Target, an ImmA/IrrE family metallo-endopeptidase from Schleiferilactobacillus harbinensis: MNSDLLDYLLGVAWDNGIGYKLTPMDDDHWLPVYLPTHNLIIINTNWYISQQIPLQLAHEIGHALNGDSEYEYQACFSASSKVENEATRRGLELIIPHVYENIEPCDANYQHFMEALAIPSHYTSMVVGIIDNFFIEREN

Starting design, a 64-residue minibinder: MKTYEFDKSKVSEVNASDLSFDQLVAFAAYQLGDLEESALKELADFAKKHGIKLKVPAMKEVAQ

Predicted starting complex, target first:
Amino acid sequence: MNSDLLDYLLGVAWDNGIGYKLTPMDDDHWLPVYLPTHNLIIINTNWYISQQIPLQLAHEIGHALNGDSEYEYQACFSASSKVENEATRRGLELIIPHVYENIEPCDANYQHFMEALAIPSHYTSMVVGIIDNFFIEREN
Amino acid sequence: MKTYEFDKSKVSEVNASDLSFDQLVAFAAYQLGDLEESALKELADFAKKHGIKLKVPAMKEVAQ
């Protein structure tokens, strides 16, 4: 799942003209960053919670797609600002349709999804809302 | 022009605001390698502006 999801997200970045550098850094706590002037995402593949890397990438893509020029550098998806929350929302809106495209509503398990990506529990209502909206739109 | 060598055996935690811009750019190049110099400078500027805490190997300036 992680490699397929990661490949999908890199394709989204490519299709939108967003540059990316995925590299193992010496510090396994070095956070991802988006550089607006260069439209460039930097992801540490040595991140200490590897399950978080797909949402880290999606979050930075969210900054690029939202046109964010400045934002606060944050650890572990802290909900410290509206800009950071909207980047996470946009990232989940990329991930969830891909992950759920062949899943029936009766087979959906949001807790398993959140555990697999190590998504902090304070995003539960956001995740559930996006999943619910995905199934509504798929029926229309 | 200053260049730096890094000693991975001597790592310390520093605030990016306590490093010179040249030191930050050198550290960014050490970690990322392939990026354009302008991108390394943008990253260094970002780190300094936000006071990011970094784990940095000891830097030794190389004479030119």
């Amino acid at each position: 799942m992680n490699s397929d999801l990661l490949d999908y997200l890199l394709g989204v970045a490519w299709d939108n003209g967003i540059g990316y550098k995925l590299t193992p850094m010496d510090d396994d706590h070095w956070l991802p960053v988006y550089l607006p002037t260069h439209n460039l995402i930097i992801i540490n593949t040595n991140w200490y919670i590897s399950q978080q890397i797909p949402l880290q990438l999606a979050h930075e893509i969210g900054h690029a797609l939202n046109g964010d020029s400045e934002y606060e550098y944050q650890a572990c998806f802290s909900a410290s600002s509206k800009v950071e929350n909207e980047a996470t929302r946009r990232g989940l809106e990329l991930i969830i349709p891909h992950v759920y495209e062949n899943i029936e509503p009766c087979d959906a398990n949001y807790q398993h999804f959140m555990e697999a990506l190590a998504i902090p529990s304070h995003y539960t209502s956001m995740v559930v809302g996006i999943i619910d909206n995905f199934f509504i739109e798929r029926e229309n | 022009m200053k260049t730096y060598e890094f000693d991975k055996s001597k790592v310390s935690e520093v605030n990016a605001s306590d490093l010179s811009f040249d030191q930050l750019v050198a550290f960014a190049a050490y970690q990322l390698g392939d990026l354009e110099e302008s991108a390394l400078k943008e990253l260094a500027d970002f780190a300094k502006k936000h006071g990011i805490k970094l784990k940095v190997p000891a830097m030794k300036e190389v004479a030119q």

The site on the target was built around strand residues K21, T23, V33, Y34, L35, L40 and I42, with a short helical turn at P36, T37 and H38. One loop supplied M25, D26, D27 and W30, and another Y71, E72 and Y73. The binder met this surface mainly with its first two helices and the loop between them. All structures and effects described here were predicted by computation, and none was checked by experiment.

Each variant carried one binder substitution and was compared with the parent sequence, meaning the best design up to that point.

F27I, in the binder's first helix, left predicted affinity about the same. Isoleucine lay against target W30 as phenylalanine had, which suggested that this contact did not need an aromatic ring. Elsewhere, binder K55 gained a backbone hydrogen bond to target D27, while binder I52 lost its contact with target Y73. The starting design remained the parent sequence.

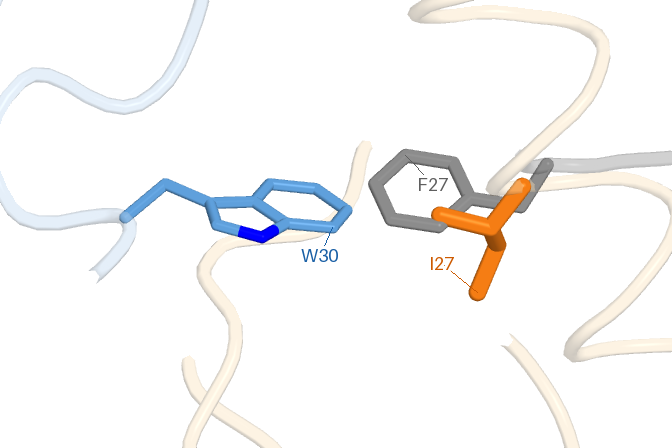
F27I beside target W30, with the old side chain in gray, the new one in orange and target residues in blue. Here and below, any dashes link polar atoms that lie close in one sampled model; the discussion ignores those that don't recur across predictions.

With A39G, in the second helix, predicted affinity fell sharply. Alanine had rested against target H38 and hydrogen-bonded to it through the backbone, but the variant could not be placed reliably on the target. Glycine lacks the methyl group and tends to loosen helices, and either effect could have undone this close fit.

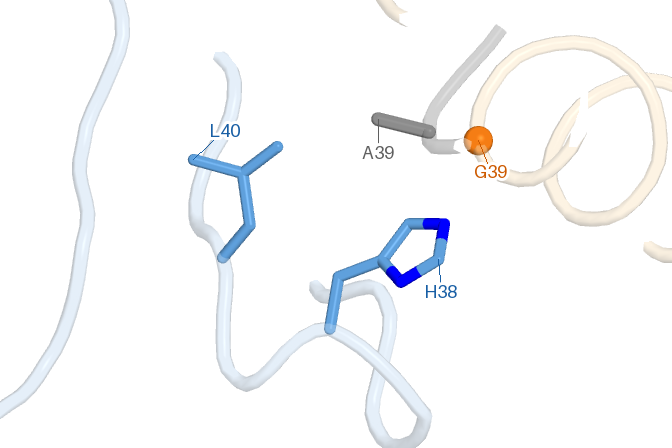
A39G with target H38 and L40.

L43S, one turn further along, made the modelled interaction much weaker. Leucine had made a nonpolar contact with target L35, and no dependable binding mode emerged with serine. A small polar side chain probably left this hydrophobic patch poorly covered.

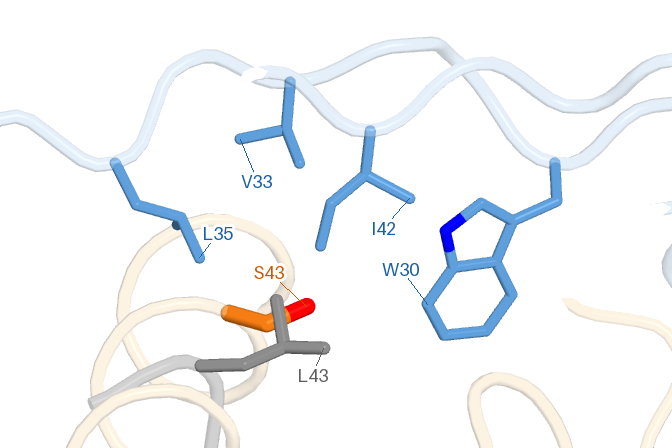
L43S among target W30, V33, L35 and I42.

E42K underperformed by a wide margin in silico. The glutamate, also on the second helix, had lain against target L35, T37 and H38 and hydrogen-bonded to the backbone and side chains of T37 and H38. With lysine, the arrangement of the complex was uncertain. Its positively charged amine donates hydrogen bonds, so it was presumably unable to stand in for a carboxylate that accepts them.

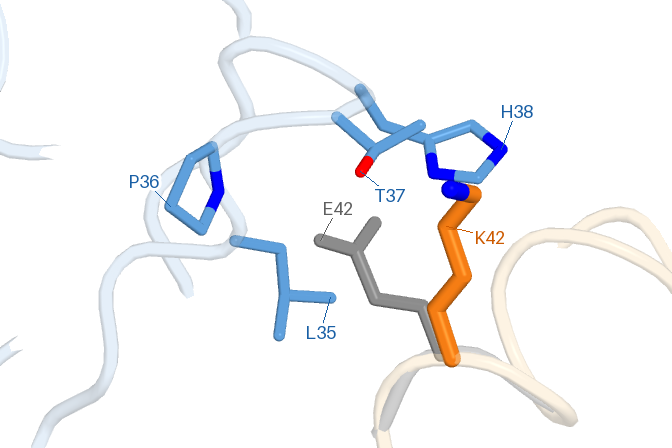
E42K, laid onto the earlier design's pose, with target L35, P36, T37 and H38.

E42L caused a steep fall in predicted affinity and gave no well-defined complex. Leucine might have preserved the nonpolar contact with target L35, but its side chain could make none of the glutamate's hydrogen bonds to T37 and H38. Neither substitution at position 42 was retained.

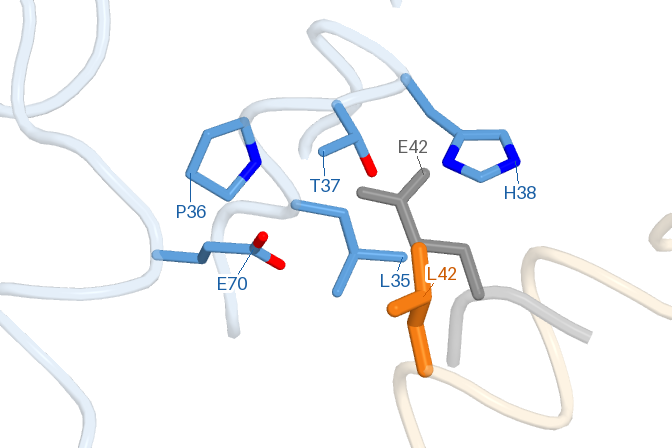
E42L near target L35, P36, T37, H38 and E70.

F46I, further along the second helix, raised predicted affinity. Phenylalanine had packed against target V33, Y71 and Y73, whereas isoleucine only grazed Y34, L35, P36 and Y73. Meanwhile, binder L43 came into contact with target V33. The smaller side chain may have let the helix settle more comfortably, although its own light contacts did not explain the gain. This variant became the parent sequence.

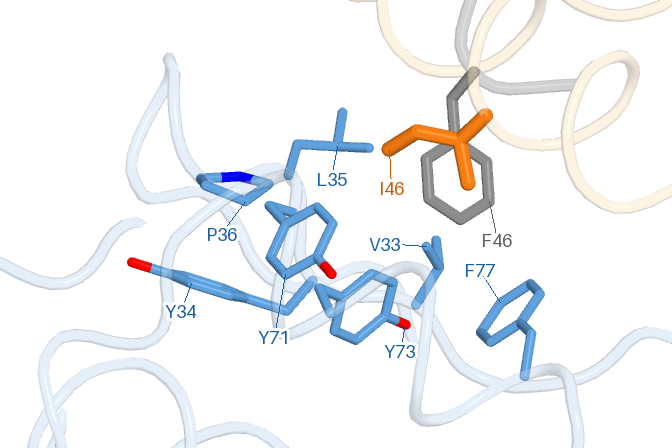
F46I with target V33, Y34, L35, P36, Y71, Y73 and F77.

Q31L, in the first helix, weakened the modelled interaction. Glutamine had touched target D26 and W30 and hydrogen-bonded to the side chain and backbone of D26. Leucine kept only the contact with W30. A hydrogen bond from binder Y30 to target D26 appeared but apparently did not compensate, suggesting that a polar side chain better suited this spot beside an acidic loop.

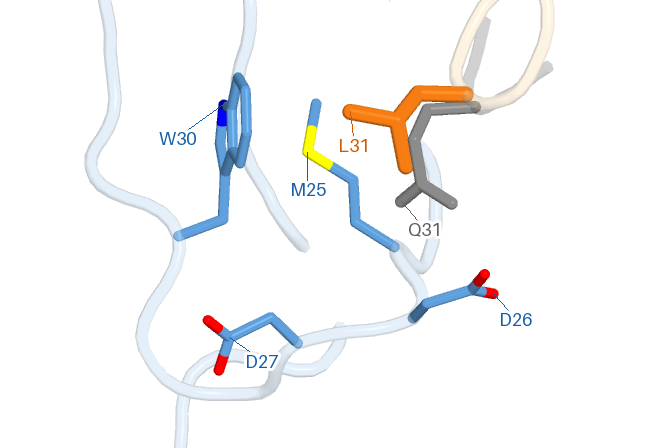
Q31L beside target M25, D26, D27 and W30.

Predicted affinity dropped heavily with L32D, in the loop between the binder's helices. Leucine had nestled against target K21, M25 and I42, and the aspartate variant had no trustworthy placement. Despite the nearby lysine, this pocket was largely nonpolar, and burying a carboxylate there would probably have been costly.

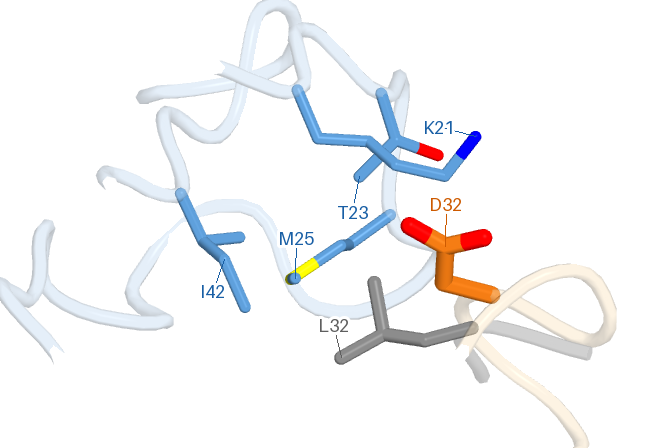
L32D with target K21, T23, M25 and I42.

L32W greatly underperformed the parent sequence in silico. Tryptophan still touched target M25 and I42 and reached W30, but it lost the contact with K21, and binder Q31 no longer hydrogen-bonded to target D26. Hydrophobic character alone seemed insufficient, with the bulky ring likely fitting the pocket less well than leucine.

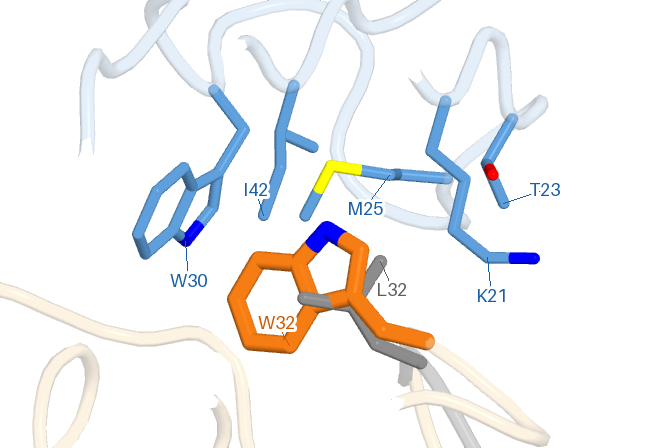
L32W among target K21, T23, M25, W30 and I42.

E42L, now on the parent sequence containing F46I, made the modelled interaction far weaker. The glutamate's hydrogen bonds to target T37 and H38 had persisted in that parent, and without them the binder again found no convincing position. The change at position 46 had evidently not made them dispensable.

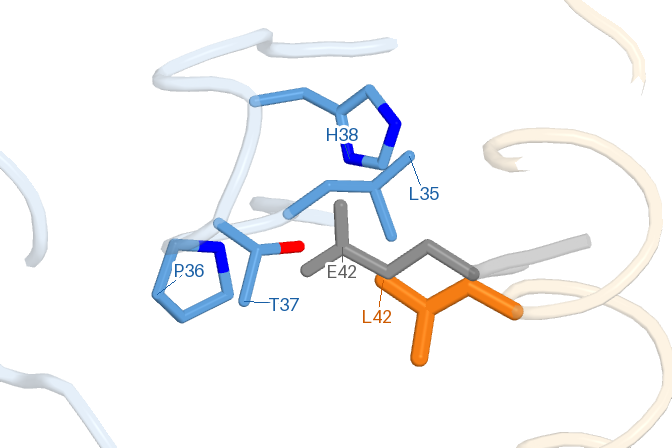
E42L with target L35, P36, T37 and H38.

L32H lowered predicted affinity substantially. In place of leucine's fit against target K21, M25 and I42, there was no reliable structure of the complex to inspect. Histidine is flat and fairly polar, and together with the aspartate and tryptophan results this pointed to a pocket suited to a medium-sized aliphatic side chain.

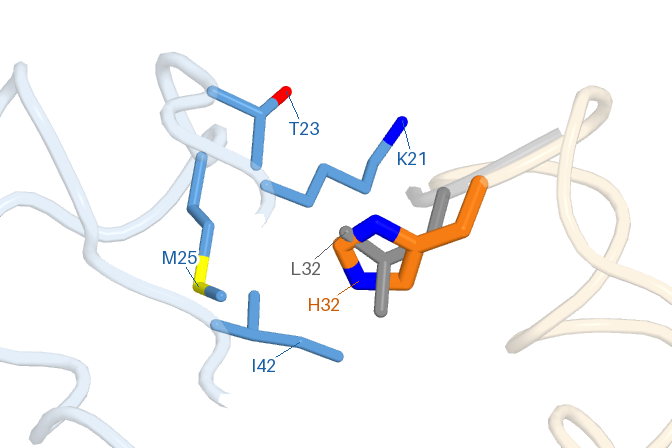
L32H beside target K21, T23, M25 and I42.

L35E, in the same binder loop, underperformed in silico. Leucine had packed against target K21 and L40. Glutamate stayed against K21 and formed a salt bridge with it, but lost L40, while binder D34 gave up its own salt bridge to K21. In effect, the target lysine swapped partners and a hydrophobic contact disappeared, which new contacts from binder Y30, Q31 and L32 apparently failed to offset.

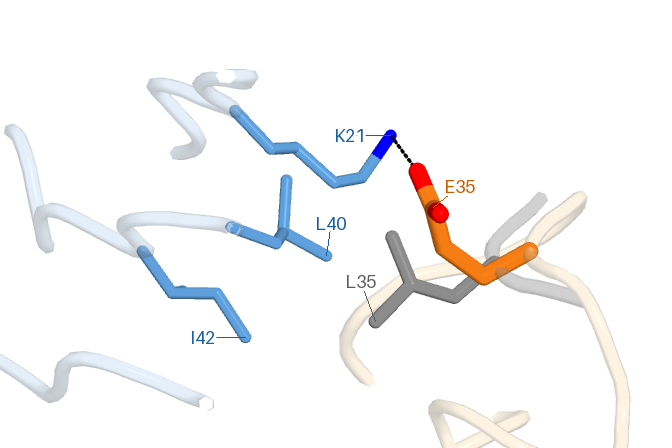
L35E with target K21, L40 and I42.

E42M brought a large fall in predicted affinity. Methionine touched target Y71 instead of L35, T37 and H38, and the glutamate's hydrogen bonds were gone. Binder L43 gained a contact with target I42, and binder L32 traded its packing against target K21 for a backbone hydrogen bond. A long, flexible side chain seemed no replacement for the acidic group.

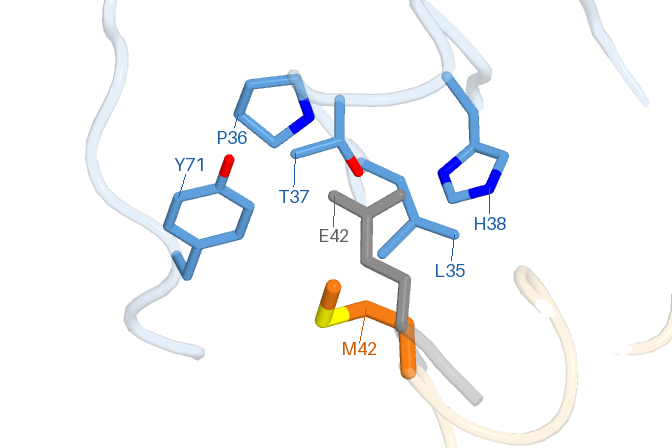
E42M with target L35, P36, T37, H38 and Y71.

The modelled interaction became much weaker with A39L. Alanine had sat close against target H38, and the leucine variant did not settle into a credible complex. The larger side chain probably crowded this spot. Since glycine had also fared poorly, a single methyl group appeared to be about the size that fitted.

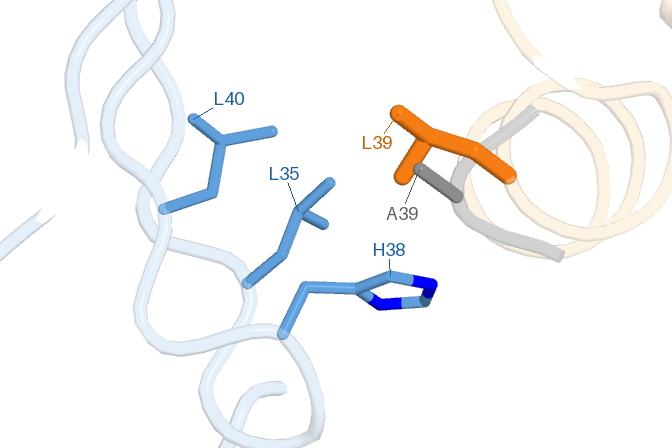
A39L beside target L35, H38 and L40.

H50N, late in the second helix, outperformed the parent sequence in silico. Histidine had leaned on target Q74, whereas asparagine lay against Y73 and hydrogen-bonded to its backbone. The short amide seemed well placed to reach the main chain of this loop, replacing a simple packing contact with a directional one. H50N joined F46I in the parent sequence.

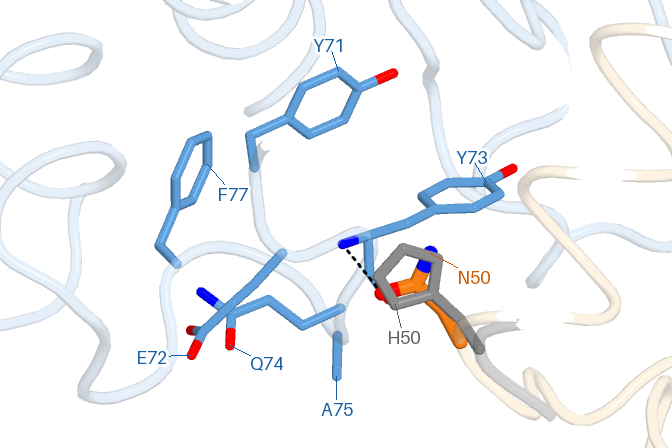
H50N with target Y71, E72, Y73, Q74, A75 and F77.

With A47Y, also in the second helix, predicted affinity rose. Alanine had scarcely reached target Y73, but tyrosine packed against it and hydrogen-bonded to target W30, plausibly helping by linking the two loops. Binder Q31 gained a contact with target M25, binder I46 packed against target V33, and binder K55 formed a salt bridge with target D27.

The gain came despite the loss of binder F27's contact with target W30 and of binder Q31's hydrogen bonds to target D26, so those particular interactions were not essential. A47Y was carried forward along with F46I and H50N.

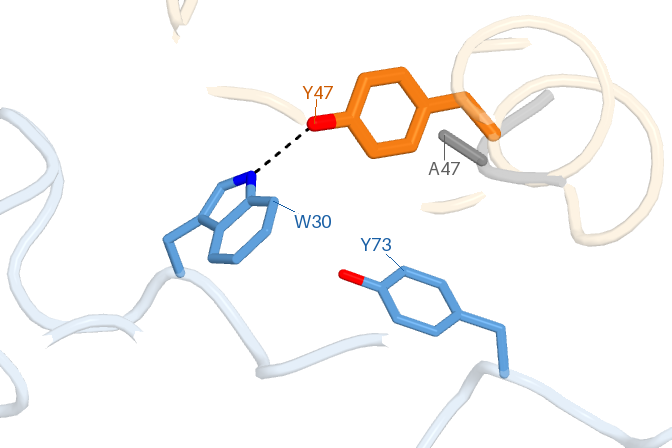
A47Y with target W30 and Y73.

N50V reduced predicted affinity. Valine only brushed target Y73 and could not reproduce asparagine's hydrogen bond to its backbone. Binder I46 also lost its packing against target V33 and Y73, although the earlier contacts of binder F27 and Q31 with target W30 and D26 returned. As with the histidine comparison, the result suggested that the amide helped hold this end of the helix against the target. Asparagine was kept.

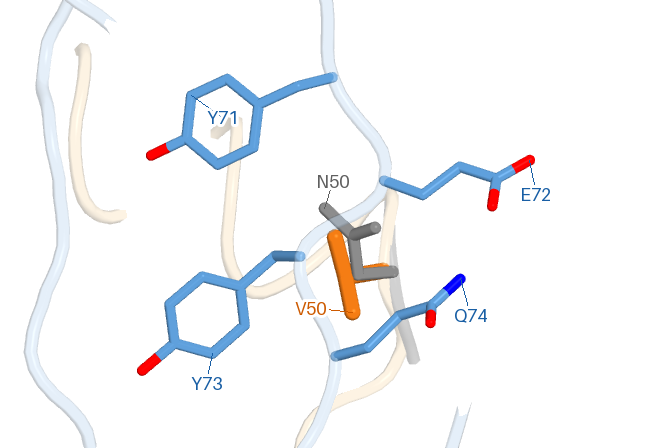
N50V near target Y71, E72, Y73 and Q74.

E42Q left the modelled interaction far weaker. Glutamine still lay against target L35 and T37 and hydrogen-bonded to the side chains of T37 and H38, but it lost the bonds to their backbone and the packing against H38. An amide has nearly the shape of a carboxylate, but is neutral and replaces one accepting oxygen with a donor. The likeliest reading, consistent with lysine, leucine and methionine, was that the backbone NH groups of this helical turn favored a charged acceptor.

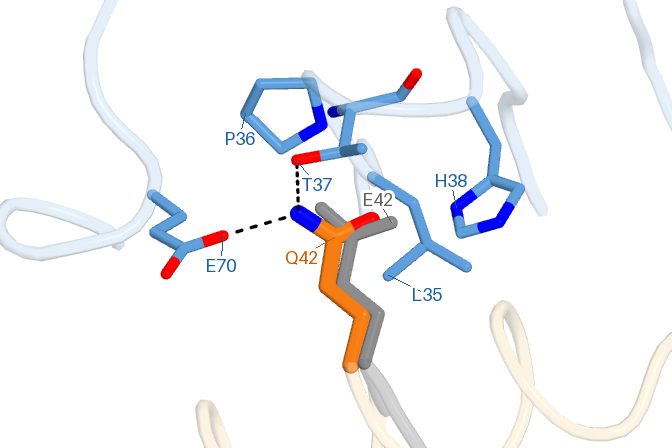
E42Q with target L35, P36, T37, H38 and E70.

The best design overall was F46I/A47Y/H50N, which far outperformed the starting design in silico and had a confidently predicted interface.

Final sequence: MKTYEFDKSKVSEVNASDLSFDQLVAFAAYQLGDLEESALKELADIYKKNGIKLKVPAMKEVAQ

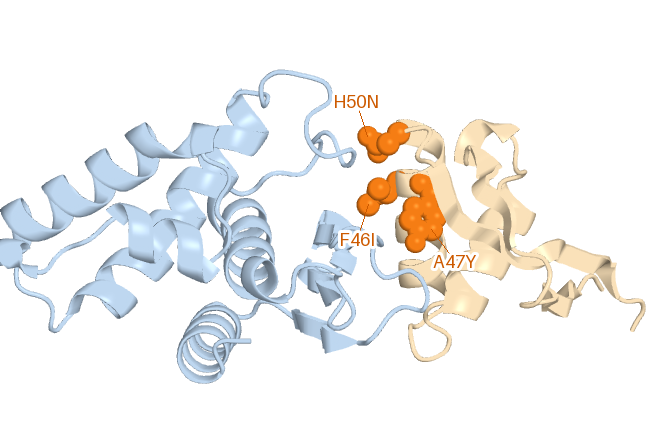
The whole final complex, with the target in pale blue, the binder in pale orange and side chains that differ from the start as orange spheres.

Taken together, the predictions favored a binder anchored on the target's T37 and H38 turn. Binder position 42 called for glutamate, whose carboxylate engaged both backbone and side chains there, and position 39 for an alanine close against H38. Nonpolar contacts supported this anchor, with binder L43 on target V33 and L35, and binder L32 on target K21, M25 and I42. Leucine was also preferred to glutamate at binder position 35, where neighboring D34 already paired with target K21.

The modelled gains all came from the part of the second helix facing target Y73. They favored isoleucine over phenylalanine at position 46, a tyrosine at 47 reaching both Y73 and W30, and an asparagine at 50 bonding to the Y73 backbone. At the edge of the final interface, binder K8 and K55 paired with target D26 and D27, though neither lysine was varied. Glutamine was preferred to leucine at binder position 31, while position 27 tolerated either phenylalanine or isoleucine.

The predictions argued most strongly against replacing binder E42, even with glutamine, shrinking or enlarging A39, putting a small polar residue at 43, or putting a charged or ring-bearing side chain at 32.